# Varying a minibinder against a DUF4358 protein

The target was a DUF4358 domain-containing protein from Prevotellaceae.

Target sequence: MKKILFTFIISVLALDMSAQIQRTFLGNVLAVSTYEEVRTNMRNKGYGISDLINKDCAVYSYIKFAGYNCEEAYFNFIDNKFSMVTFIFEETSIKDTDTFNSLKEKLISKYPDFKYEEKENVVLFYDKSTFLSLRNEISDSTAKYVLSISYWDFNLTKEKLLNDINKRNSNDEF

Starting binder sequence: GKVTEGMTEDQIQRAFAAFHDYAERNMPKLYADRKRLKAEIGDPEEVRRAVSALYLEYGYGDEALEVAEAFLEEFRAE

Modelled complex:
Amino acid sequence: MKKILFTFIISVLALDMSAQIQRTFLGNVLAVSTYEEVRTNMRNKGYGISDLINKDCAVYSYIKFAGYNCEEAYFNFIDNKFSMVTFIFEETSIKDTDTFNSLKEKLISKYPDFKYEEKENVVLFYDKSTFLSLRNEISDSTAKYVLSISYWDFNLTKEKLLNDINKRNSNDEF
Amino acid sequence: GKVTEGMTEDQIQRAFAAFHDYAERNMPKLYADRKRLKAEIGDPEEVRRAVSALYLEYGYGDEALEVAEAFLEEFRAE
């Protein structure tokens, strides 16, 4: 039997910890994509909008994210720019600790330097541009555990909040 | 402006991380209230108005603004 010598170039990357928290979701980019761009992109991917509140929020059902099926995804907008996404994986009467721990392990492995808080049912991360949360807390309204991941653009939400505070304080001066 | 006067960007970022954590504790209630209103109100236009009011209340109502100012003051003192 003839042996063939193969040279394998194995690119051994150092453990690739992400340099920033993810800002692109299903082709939609935080602080960049407009409401109309998100709707067009999601329609092109075969997702129909399931609920339209106004131009501040678009809701999609049965989204796949991070290898999991999500019941809903909420895309929020500030001044016609994509400011936050929340993926709701499930709402359950019994806490799904296994799914929470699986998601937590993935997030910590990907973002070991950005974790700033961990609680029993919550893991929080941030970098200079993005706030990220994983939550599996009970809802007072439904008495169900809501398992979710949220990504927030820091600058858009900061500017909105500060502007609203200043506007309220200016009105008080009259 | 005045509310962040004298704060570093790091202090502001930490205050807003605390605020985002607070705001997210309210988000499941907002989603549940949206579903309830859709089930209880038959008129789609009335549903849109009611849900828009809820979104503003939970995201940026007067209570939320007071909480945000409290976090800013807490981290300013550091």
């Amino acid at each position: 039997m003839k042996k063939i010598l193969f040279t394998f170039i194995i690119s051994v990357l150092a453990l690739d910890m992400s340099a920033q928290i993810q800002r692109t979701f299903l082709g939609n980019v935080l602080a960049v994509s407009t409401y109309e761009e998100v709707r067009t992109n999601m329609r092109n991917k075969g997702y129909g909008i399931s609920d339209l509140i106004n131009k501040d929020c678009a809701v999609y059902s049965y989204i796949k994210f991070a290898g999991y099926n999500c019941e809903e995804a909420y895309f929020n907008f500030i001044d016609n720019k994509f400011s936050m996404v929340t993926f709701i994986f499930e709402e359950t009467s019994i806490k799904d600790t296994d799914t929470f721990n699986s998601l937590k392990e993935k997030l910590i492995s990907k973002y070991p330097d950005f974790k700033y808080e961990e609680k029993e049912n919550v893991v929080l991360f941030y970098d200079k541009s993005t706030f990220l949360s994983l939550r599996n807390e009970i809802s007072d309204s439904t008495a169900k555990y809501v398992l979710s991941i949220s990504y927030w653009d820091f600058n858009l939400t900061k500017e909105k909040l500060l502007n609203d505070i200043n506007k309220r304080n200016s009105n008080d001066e009259f | 402006g005045k509310v962040t006067e004298g704060m570093t960007e790091d202090q502001i970022q930490r205050a807003f991380a605390a605020f985002h954590d607070y705001a997210e504790r309210n988000m499941p209630k907002l989603y549940a209230d949206r579903k309830r209103l859709k089930a209880e109100i038959g008129d789609p236009e009335e549903v849109r108005r009611a849900v828009s009011a809820l979104y503003l209340e939970y995201g940026y109502g007067d209570e939320a603004l007071e909480v945000a100012e409290a976090f800013l003051e807490e981290f300013r003192a550091e």

Every structure and binding outcome you will meet here was predicted by a model, and none was measured.

## 1. A68L

We begin in the binder's third helix with A68L, which scored above the starting design. The alanine had touched only the target's L161, whereas leucine reached I165 as well, probably covering more of that hydrophobic helix face. Contacts also shifted along the binder's first helix. This candidate became the parent sequence, the one on which the next mutation was built.

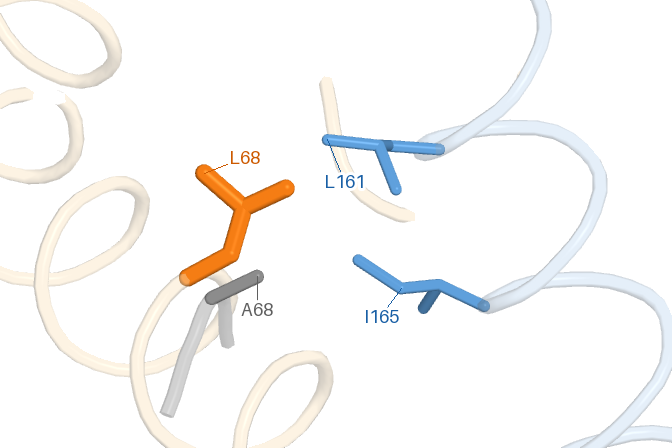
A68L beside target L161 and I165, with the old side chain in gray, the new one in orange and target residues in blue. These views use one predicted model apiece and draw its polar contacts as dashes; the discussion ignores those that don't recur across predictions.

## 2. F19W

F19W, in the first helix, was predicted to diminish binding. Either ring rested against the target's L161, but with tryptophan present, the binder's neighbouring H20 lost its hydrogen bond to target Y116 and its contacts with L132 and S133. The larger ring may have disturbed its neighbour while gaining no partner itself. F19 stayed.

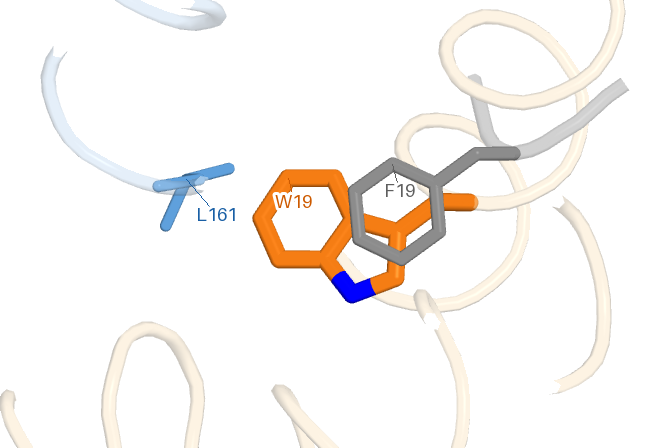
F19W next to target L161.

## 3. D21L

D21L, also in the first helix, was predicted to be tolerated. Aspartate had formed salt bridges with target K119 and R135, but close to the like charge of E117. Leucine instead lay against E117, E118, K119 and V122. Lost attraction may have been balanced by relieved repulsion and new packing, and the parent sequence was unchanged.

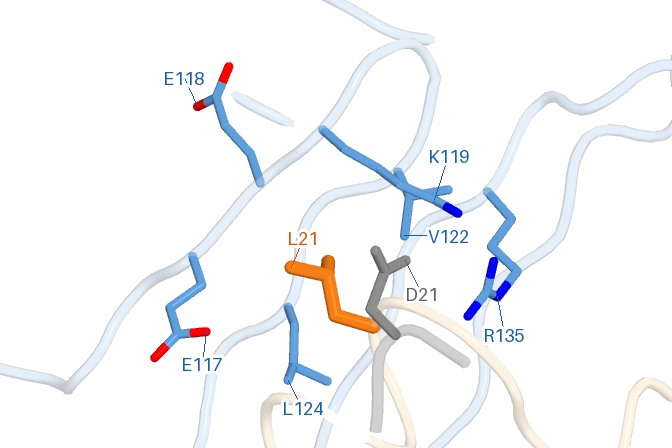
D21L among target E117, K119, V122 and R135.

## 4. R34V

With R34V, further along that helix, the modelled interface deteriorated sharply. Consider what arginine had been doing: it formed salt bridges with target D51 and E72, hydrogen-bonded to Y74 and leaned on I53. Valine, short and uncharged, found no lasting partner, which would explain so large a fall. The mutation was dropped.

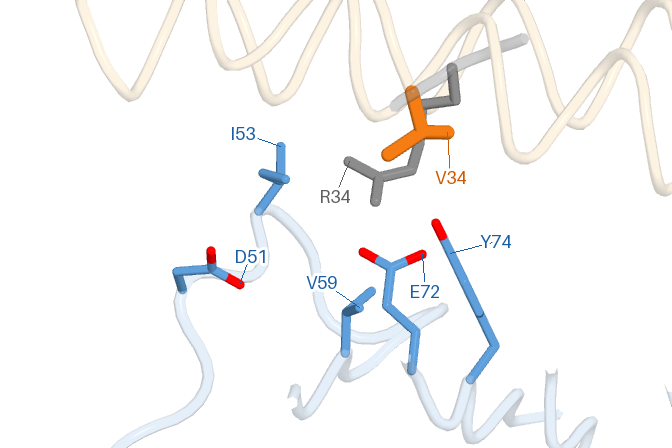
R34V facing target D51, I53, E72 and Y74.

## 5. R34M

R34M scored below the parent sequence too, though less severely. Methionine was long enough to touch target I53 and C57, but it could not replace the salt bridges or the hydrogen bond. Hydrophobic contact apparently made up only part of the loss beside these acidic residues, and arginine remained.

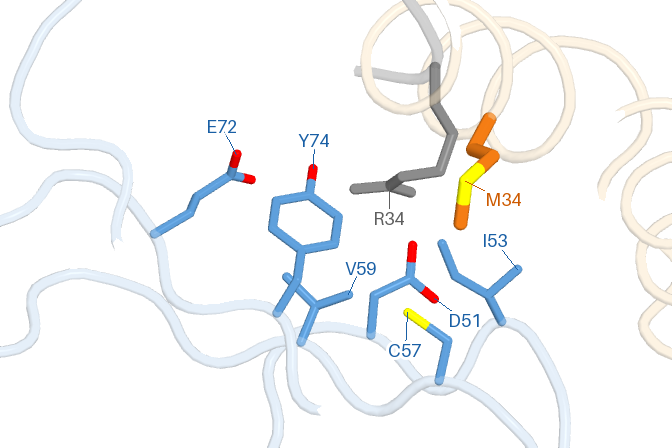
R34M with target D51, I53, C57, E72 and Y74.

## 6. E24A

E24A, in the middle of the first helix, was predicted to boost binding. Glutamate had hydrogen-bonded to target S150 and W152, while alanine only grazed S133, R135 and S150, so the local contacts do not explain the gain. Perhaps a charged group was costly to bury there, or the smaller residue let the helix settle: binder M27 now met target Y74 and T86. The parent sequence became E24A/A68L.

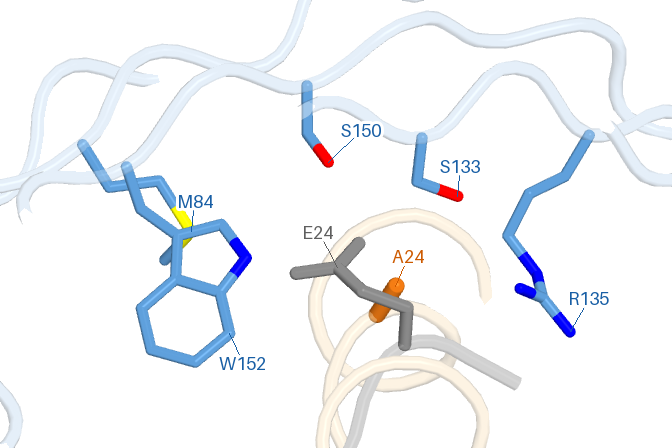
E24A near target S133, R135, S150 and W152.

## 7. F16Q

F16Q was predicted to be severely damaging. From the first helix, phenylalanine had nestled among target F131, F154, T157, K158, L161 and L162. Glutamine retained only F154 and K158, adding a hydrogen bond to the F154 backbone. That bond seems to have been poor compensation for taking an aromatic ring out of a largely hydrophobic pocket. F16 was kept.

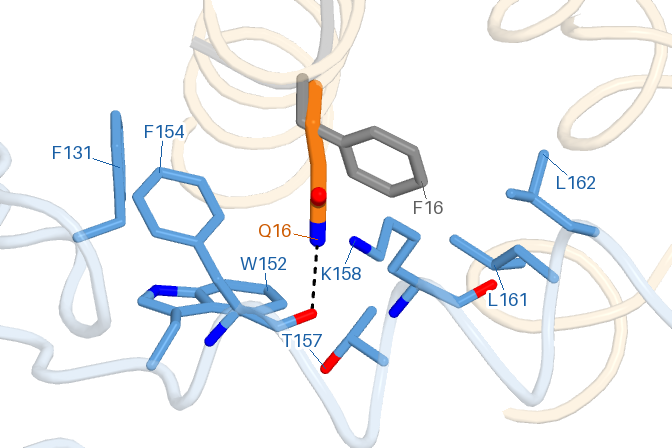
F16Q amid target F131, F154, K158, L161 and L162.

## 8. Y31R

Y31R, late in the first helix, scored about level with the parent sequence. Tyrosine had hydrogen-bonded to target E71 and lain across E72, Y74, I88, E91 and V146. Arginine still touched Y74 and I88 and formed salt bridges with E71, E72 and E91. This mixed patch appeared to accept either a ring or a long, positively charged chain. Tyrosine stayed.

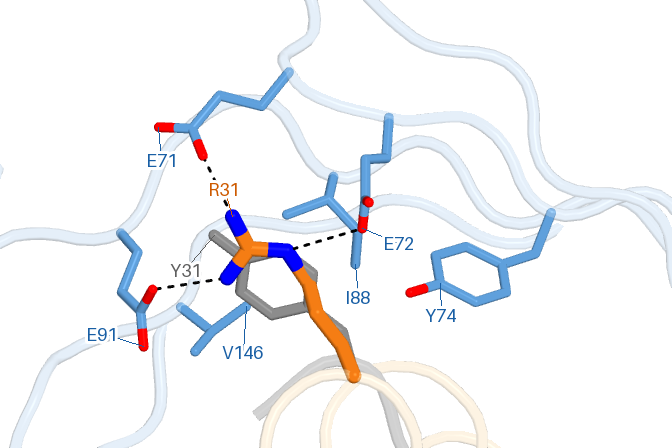
Y31R against target E71, E72, Y74, I88 and E91.

## 9. Q13V

The modelled interface held steady with Q13V, early in the first helix. Valine gave up glutamine's hydrogen bonds to the target backbone at D127 and K128 but preserved contact with Y126 and F154. We might infer that covering those rings mattered more, although new contacts at binder A17 may also have compensated. The mutation was not carried forward.

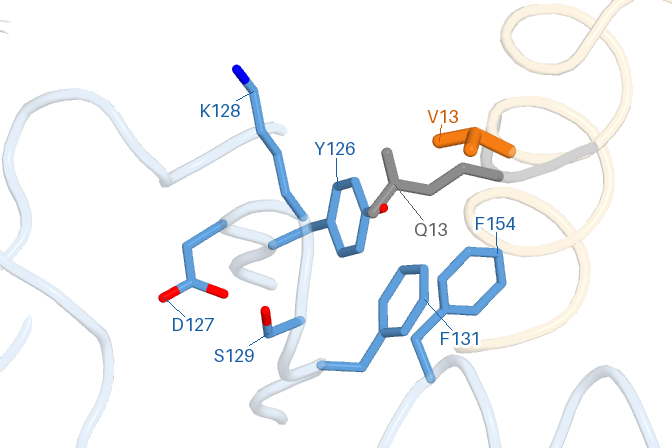
Q13V alongside target Y126, D127, K128 and F154.

## 10. E69Y

Back in the third helix, E69Y scored below the parent sequence. Tyrosine remained against target I165 but lost glutamate's salt bridge to R168 and hydrogen bond to N169. Nearby, the backbone of binder V3 lost its hydrogen bond to target N166. This candidate alone could not tell us which loss mattered, if any, and it was set aside.

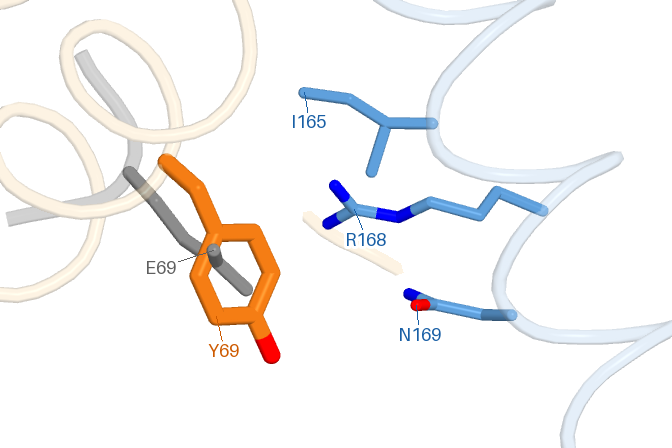
E69Y beside target I165, R168 and N169.

## 11. E9D

Predicted binding hardly moved with E9D, near the start of the first helix. The shorter aspartate lost glutamate's salt bridge to target K158 and made no consistent contact in its place. That bridge probably contributed little, as is common for charge pairs exposed to water. The parent sequence retained E9.

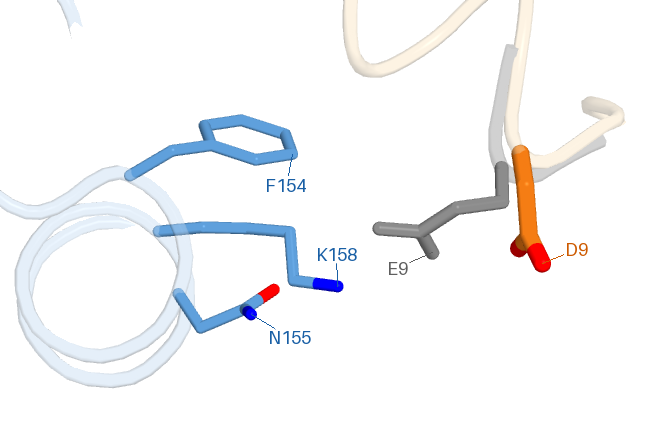
E9D near target F154, N155 and K158.

## 12. R34I

R34I scored far below the parent sequence. Isoleucine touched only target I53, abandoning arginine's bonds to D51, E72 and Y74. Notice that every hydrophobic replacement had removed this polar network, and every one had suffered. Valine and isoleucine may have suffered most because they are shorter than methionine and branch near the backbone, which suits a helix less well. R34 stayed.

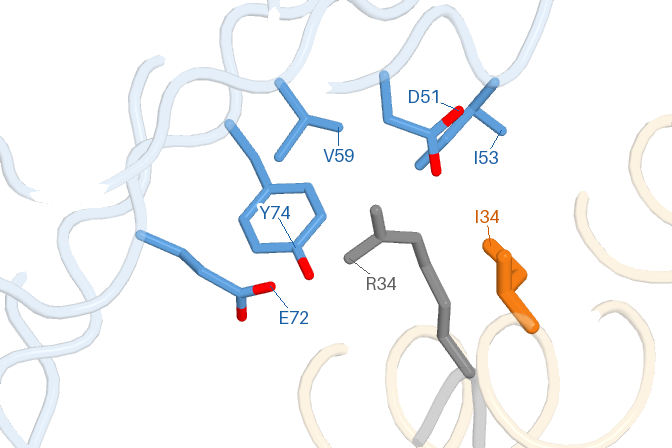
R34I opposite target D51, I53, V59, E72 and Y74.

## 13. G59M

G59M, in the second helix, was predicted to be advantageous. Glycine had only brushed target L161, and methionine added just faint contact with N76 and M84, so direct packing explains little. Replacing a flexible glycine may have steadied the helix, and elsewhere binder A17 regained contact with target Y116 and F131. The parent sequence became E24A/G59M/A68L.

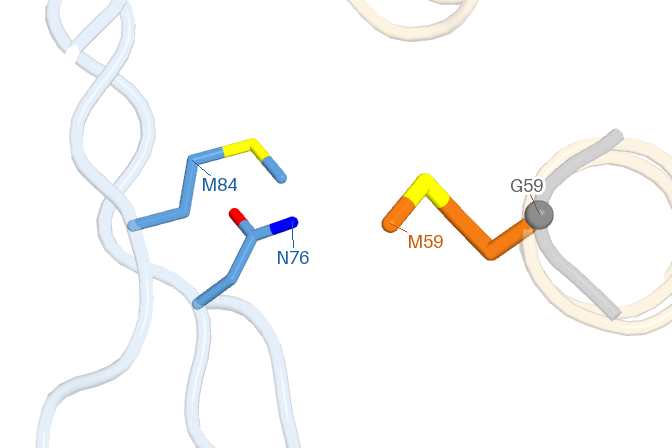
G59M with target N76 and M84.

## 14. E69K

E69K was predicted to be tolerated. Like tyrosine before it, lysine kept contact with target I165 and lost the bonds to R168 and N169. So those bonds appeared dispensable, and tyrosine's penalty more plausibly came from its bulky ring or the accompanying shifts elsewhere. With no advantage to lysine, glutamate remained.

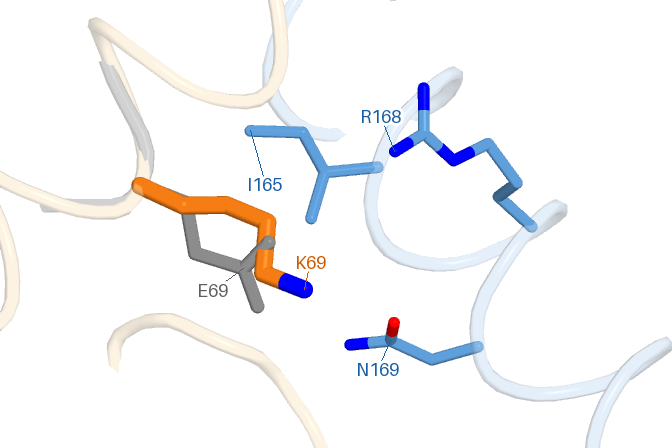
E69K next to target I165, R168 and N169.

## 15. Y31W

Y31W scored on a par with the parent sequence. Tryptophan covered much the same target surface as tyrosine, including Y74, I88, E91 and V146, and hydrogen-bonded to E72 in place of E71. As with arginine, a large side chain able to donate a hydrogen bond seemed sufficient. Y31 was retained.

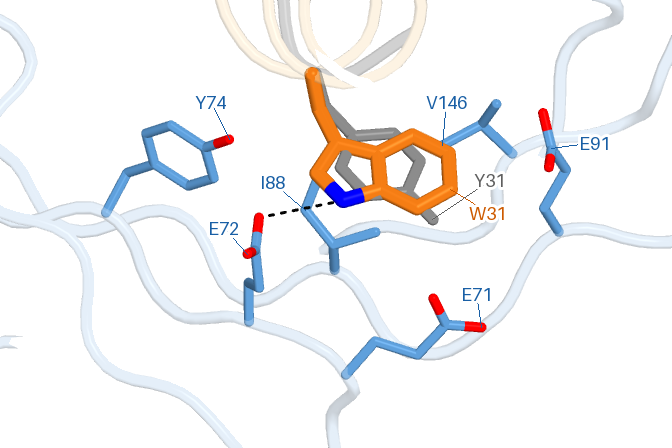
Y31W among target E71, E72, Y74, I88, E91 and V146.

## What this target wants from a binder

The best design overall was E24A/G59M/A68L, from candidate 13. It scored far above the start, and its interface was predicted with confidence.

Final binder sequence: GKVTEGMTEDQIQRAFAAFHDYAARNMPKLYADRKRLKAEIGDPEEVRRAVSALYLEYMYGDEALEVLEAFLEEFRAE

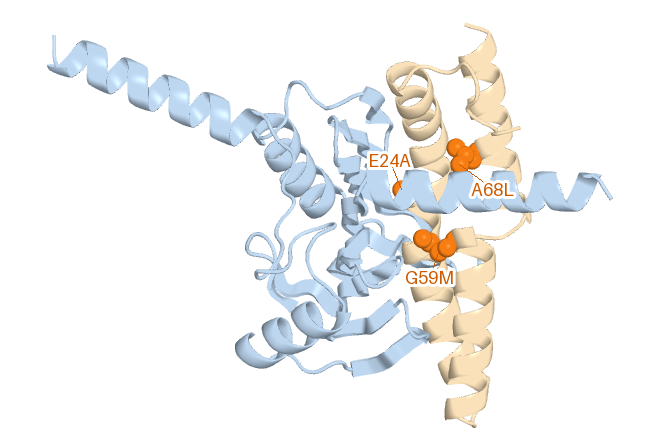
The whole final complex, with the target in pale blue, the binder in pale orange and the side chains of E24A/G59M/A68L as orange spheres.

So what should you take away? Among the binder positions tested, the predictions depended most on 16 and 34. They favored phenylalanine at 16, in the hydrophobic pocket around target F131, F154 and L162, and arginine at 34, reaching target D51, E72 and Y74. They also preferred leucine to alanine at 68, against target L161 and I165, a small alanine to glutamate at 24, and methionine to glycine at 59, though the reasons for those last two were less clear.

Other binder positions offered more freedom. Position 31 accepted tyrosine, tryptophan or arginine, and the salt bridges or hydrogen bonds at 9, 13, 21 and 69 could each be given up with little predicted change. The choices to avoid, by these predictions, were a polar glutamine at 16, hydrophobic residues at 34, especially short branched ones, and the added bulk of tryptophan at 19 or tyrosine at 69.